The binder, a nanobody, covered a surface of 2-amino-4-hydroxy-6-hydroxymethyldihydropteridine pyrophosphokinase made up of a polar helix face, nearby loops and a patch mixing hydrophobic with charged side chains. All structures and binding effects described here were predictions, plausible but never measured.

Target sequence: MNNIAYIALGSNIGDRETYLRQAVALLHQHAAVTVTKVSSIYETDPVGYEDQAQFLNMAVEIKTSLNPFELLELTQQIENELGRTREVRWGPRTADLDILLFNRENIETEQLIVPHPRMYERLFVLAPLAEICQQVEKEATSAETDQEGVRVWKQKSGVDEFVHSES

Starting nanobody: QGQLVESGGGLVQPGGSLRLSCADAGSDFRYSRHAWYRQAPGKERELVARINSMGSTYMADFVKGRFTISRDNAKSTLYLQMNSLKPEDTAMYYCARTRKFLDEEEYYWGQGTRVTVSA

Residues were numbered sequentially along each chain. At the start, CDR1 lay against target F69, E73, E110 and Q111, CDR2 hydrogen-bonded to target Q76 and N80, and CDR3 reached the patch around target D98 and R118. This design was the first baseline.

Trial 1 combined R33P in CDR1 with T98I in CDR3 and was predicted to stabilize the complex. Neither position touched the target consistently before or after, although binder M54 gained packing against target Q76. Proline and isoleucine may have helped shape the loops, but the contacts did not establish a cause. Both replacements entered the baseline.

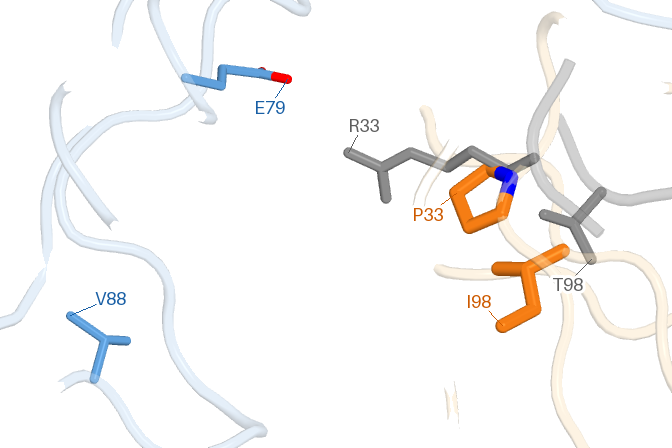
R33P and T98I with target E79 and V88, showing old side chains in gray, new ones in orange and target residues in blue. Each close-up shows one of several predicted models, with close polar atoms joined by dashes; the description keeps to bonds found in a majority of the models.

In trial 2, Y58D in CDR2 was predicted to stabilize the complex and was kept. Aspartate rested against W90 in a target loop, as tyrosine had. Its negative charge may have suited the neighboring target R89, although it formed no salt bridge there.

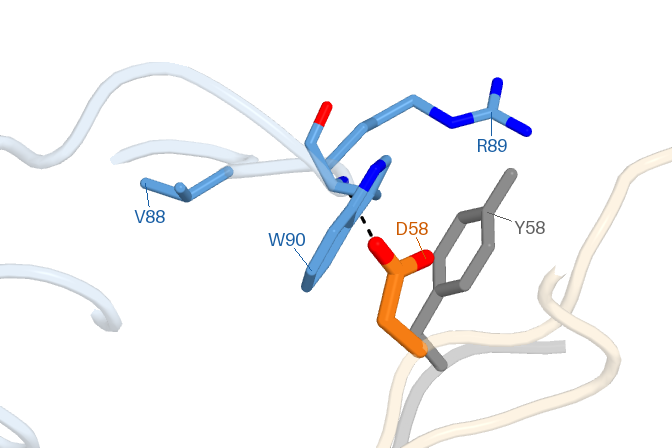
Y58D with target V88, R89 and W90.

Trial 3 paired S56Q in CDR2 with R99L in CDR3, giving a predicted destabilization that left the baseline unchanged. Glutamine retained the hydrogen bond to target N80. Leucine still lay against target Q111 and I113 but could not reproduce arginine's hydrogen bond to the target E110 backbone. Binder D61 also lost its salt bridge to target R89. Either replacement could have been responsible.

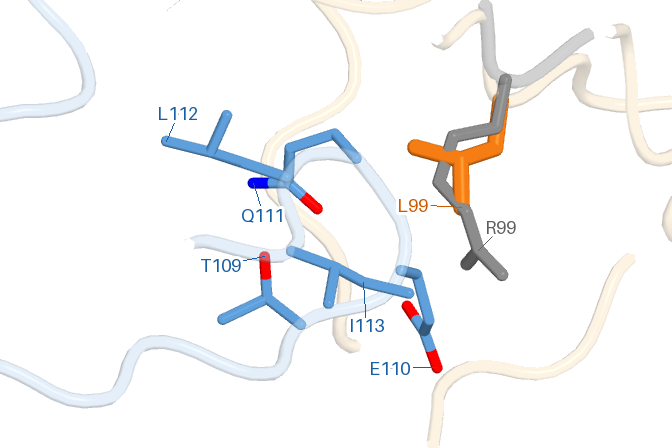
R99L with target residues T109 through I113.

D58P in CDR2, trial 4, was predicted to destabilize the complex greatly and was dropped. Aspartate had touched target W90, but the variant could not be placed reliably on the target. Proline restricts the backbone and lacks an amide hydrogen, so it may have distorted this segment.

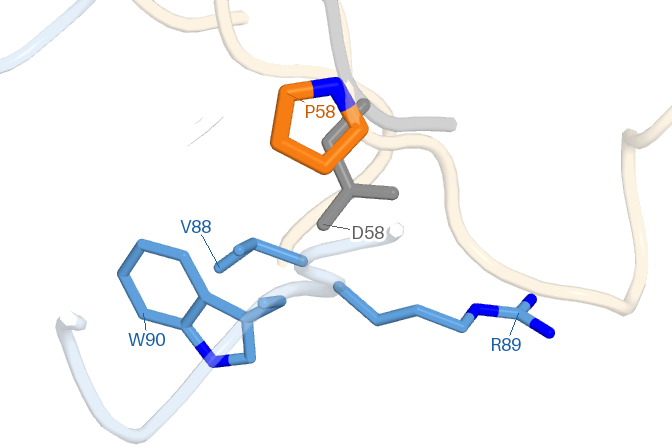
D58P overlaid on the baseline pose, with target V88, R89 and W90.

Trial 5 introduced H34M in CDR1 and D103A in CDR3, which together were predicted to stabilize the complex greatly. Position 34 had no lasting target contact in either form. Position 103 traded a salt bridge with target R122 for packing against target F55, suggesting that a small nonpolar group suited this spot. Binder D28 also gained hydrogen bonds to target T109 and E110. Both replacements were carried forward, their separate contributions unknown.

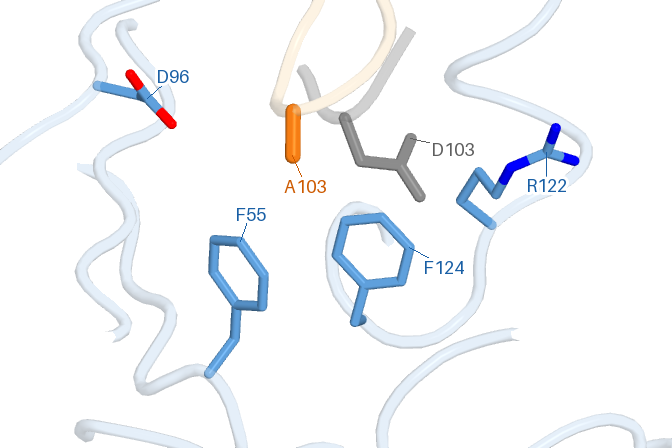
D103A with target F55, D96, R122 and F124.

For trial 6, F101N in CDR3, the prediction was a severe destabilization, and the baseline stood. Phenylalanine had nestled among target D98, L100, H116, R118 and M119, whereas the variant found no dependable binding position. A small polar amide was probably a poor substitute for the ring's broad hydrophobic surface.

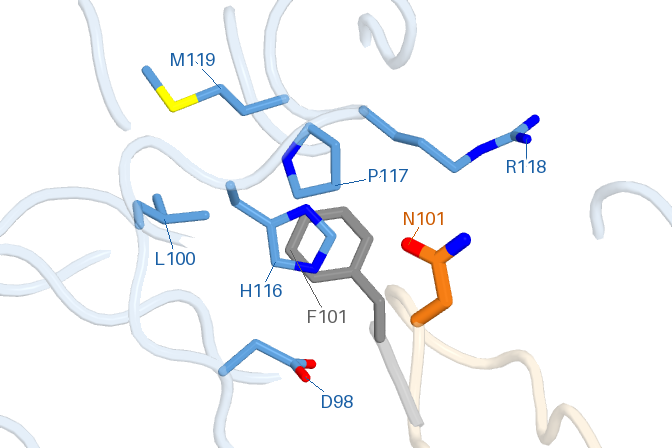
F101N with target D98, L100, H116, R118 and M119.

Trial 7, M54F in CDR2 with A103G in CDR3, was predicted to destabilize the complex greatly and was discarded. Methionine had lain along target Q76, Q77 and N80, while phenylalanine touched E73 in place of N80. Glycine, lacking alanine's methyl group, lost target F55 and only grazed D96 and D98. Binder D28 also lost hydrogen bonds to target T109 and E110. Any of these changes might have contributed.

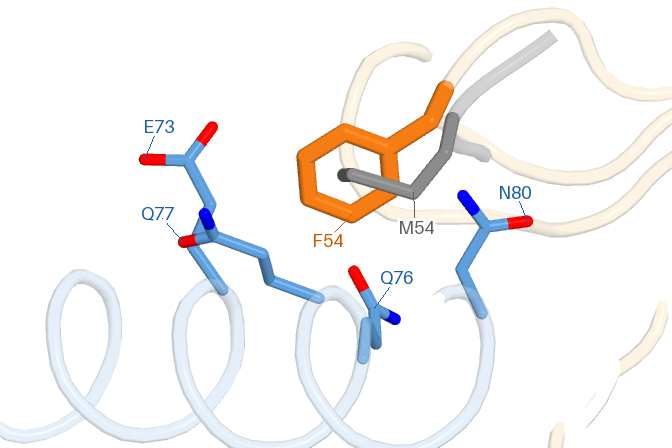
M54F with target E73, Q76, Q77 and N80.

Together, S53D in CDR2 and R97I in CDR3 were predicted to destabilize the complex sharply in trial 8, and neither was kept. Serine had hydrogen-bonded to target Q76, while arginine had only brushed target E110 and Q111. The variant's placement was uncertain. Repulsion between the new aspartate and target E73 was one possible cause.

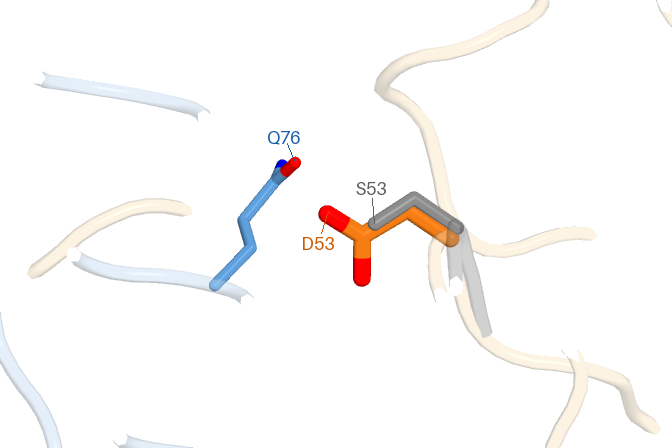
S53D overlaid on the baseline pose, with target Q76.

Trial 9 made D58V in CDR2 and E104Q in CDR3, and a large predicted destabilization ruled the pair out. Aspartate had contacted target W90, and glutamate had formed salt bridges with target R118 and R122. No trustworthy arrangement emerged for the variant. Neutral glutamine would be expected to attract those arginines less, though valine may have mattered too.

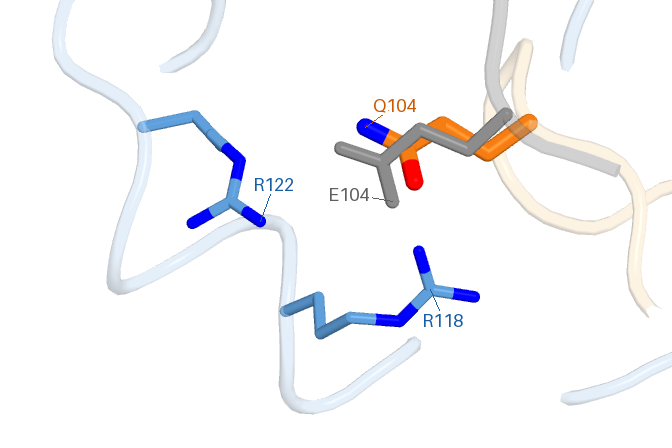
E104Q overlaid on the baseline pose, with target R118 and R122.

In trial 10, S27E in CDR1 and S53I in CDR2 were predicted to destabilize the complex greatly and were set aside. Position 27 kept its backbone hydrogen bond to target E110. Isoleucine replaced serine's hydrogen bond to target Q76 with packing against E73 and Q76, and binder M54 lost contact with Q76. The bulkier, nonpolar side chain may have fitted this polar helix poorly.

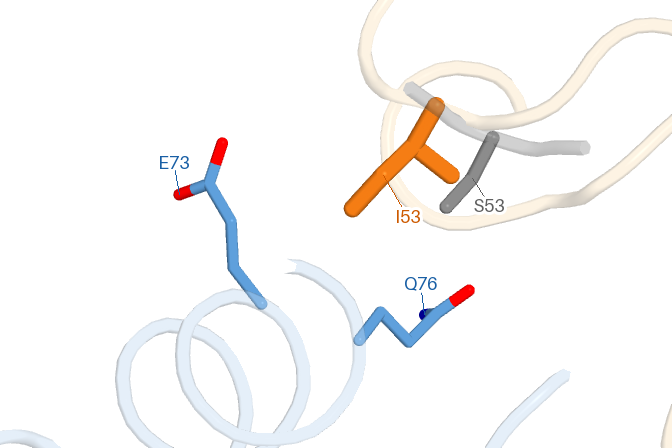
S53I with target E73 and Q76.

D58S in CDR2 and R99G in CDR3, trial 11, brought a large predicted destabilization and were not retained. Aspartate had leaned on target W90 and arginine on target Q111 and I113, but the variant's position was too uncertain to assign contacts. Glycine removed a long packing surface and may have loosened CDR3, although its effect was not isolated.

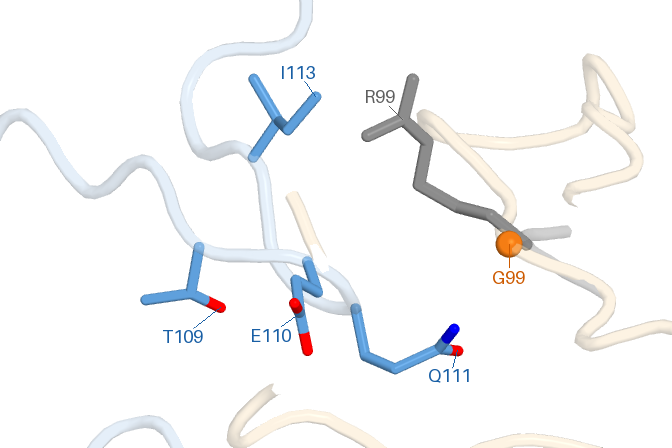
R99G overlaid on the baseline pose, with target T109, E110, Q111 and I113.

With R50K in CDR2, trial 12 was predicted to leave the stability of the complex about the same. Lysine lay against target W90 as arginine had, suggesting that either long, positive side chain suited the indole ring. The baseline kept arginine.

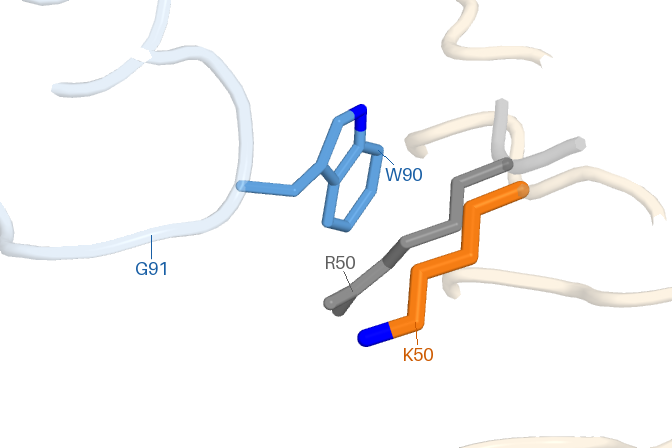
R50K with target W90 and G91.

Trial 13, F101V in CDR3, was predicted to destabilize the complex severely, so phenylalanine stayed. Valine still touched target R118 but no longer reached D98, L100, H116 or M119, and binder Q1 and S27 lost contacts with target E110. Taken with F101N, this suggested that the site needed a large ring and that hydrophobicity alone was insufficient.

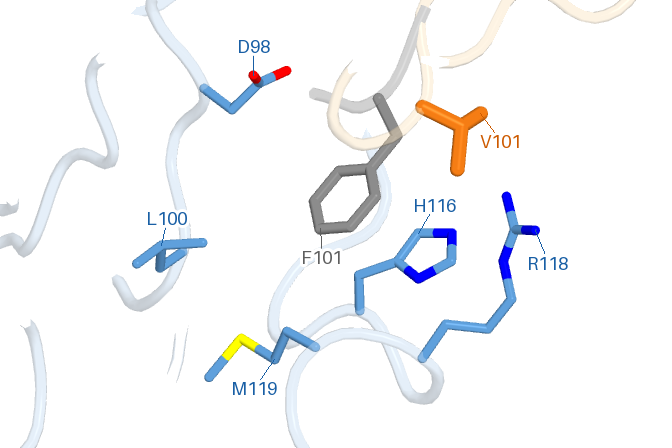
F101V with target D98, L100, H116, R118 and M119.

In trial 14, D28N in CDR1 and M59Y in CDR2 were predicted to destabilize the complex and were dropped. Aspartate had hydrogen-bonded along target T109, E110 and Q111, despite sharing E110's charge. Asparagine packed against target F69 and Q111 but hydrogen-bonded only to Q111, through its own backbone. Position 59 skimmed target W90 in both forms. The lost bonds may have outweighed any relief from repulsion.

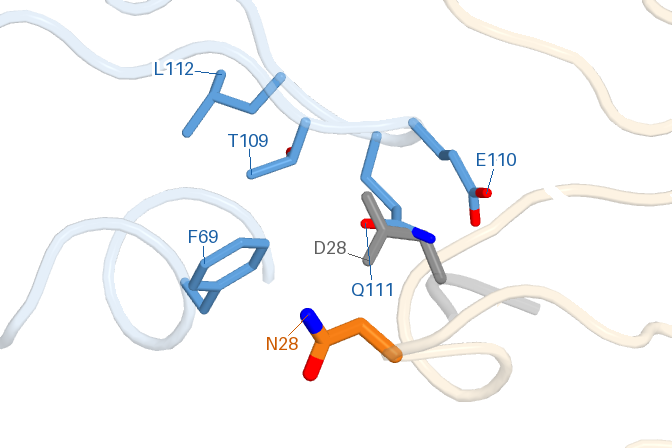
D28N with target F69, T109, E110 and Q111.

Trial 15 joined G26Q in CDR1 to N52F in CDR2, for a large predicted destabilization, and neither was adopted. Glycine had scarcely reached target E110, while asparagine had hydrogen-bonded to target N80. The variant had no convincing placement. Losing that bond or glycine's backbone freedom could each have explained the result.

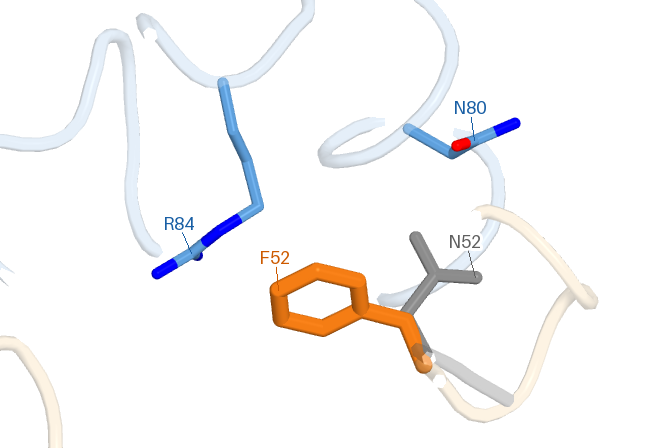
N52F with target N80 and R84.

The best design overall was the baseline from trial 5, carrying R33P, H34M, Y58D, T98I and D103A. It was predicted to form a far more stable complex than the start, with a confidently modelled interface.

Final nanobody: QGQLVESGGGLVQPGGSLRLSCADAGSDFRYSPMAWYRQAPGKERELVARINSMGSTDMADFVKGRFTISRDNAKSTLYLQMNSLKPEDTAMYYCARIRKFLAEEEYYWGQGTRVTVSA

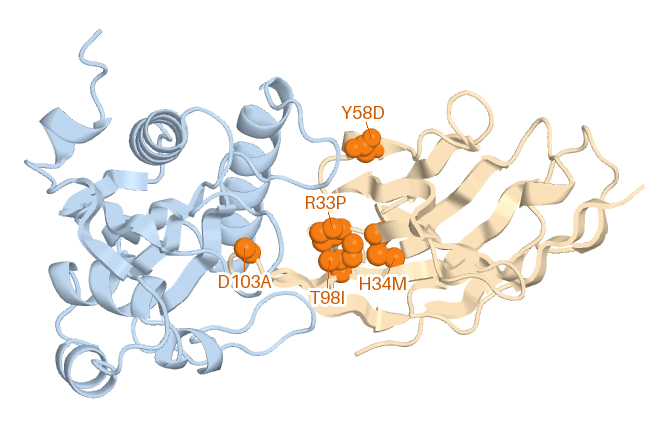
The whole final complex, with the target pale blue, the binder pale orange and side chains that differ from the start as orange spheres.

Against this target, the predictions favored a CDR3 with a large aromatic at 101, supported by nonpolar L102 and A103, the latter gained together with M34. Complementary charges flanked this core, with binder K100 facing target E79 and D98, and binder E104 facing target R118 and R122. In CDR2 they favored small hydrogen-bonding side chains at 52, 53 and 56 along the target helix, and aspartate at 58 with arginine or lysine at 50 beside target W90. Binder D28 and R99 held the target loop around Q111. The clearest things to avoid were a smaller side chain at 101 and proline at 58. Paired replacements also argued, less directly, against bulky hydrophobes at 52 and 53, phenylalanine at 54, glycine at 99 or 103, and removing the charge at 28 or 104.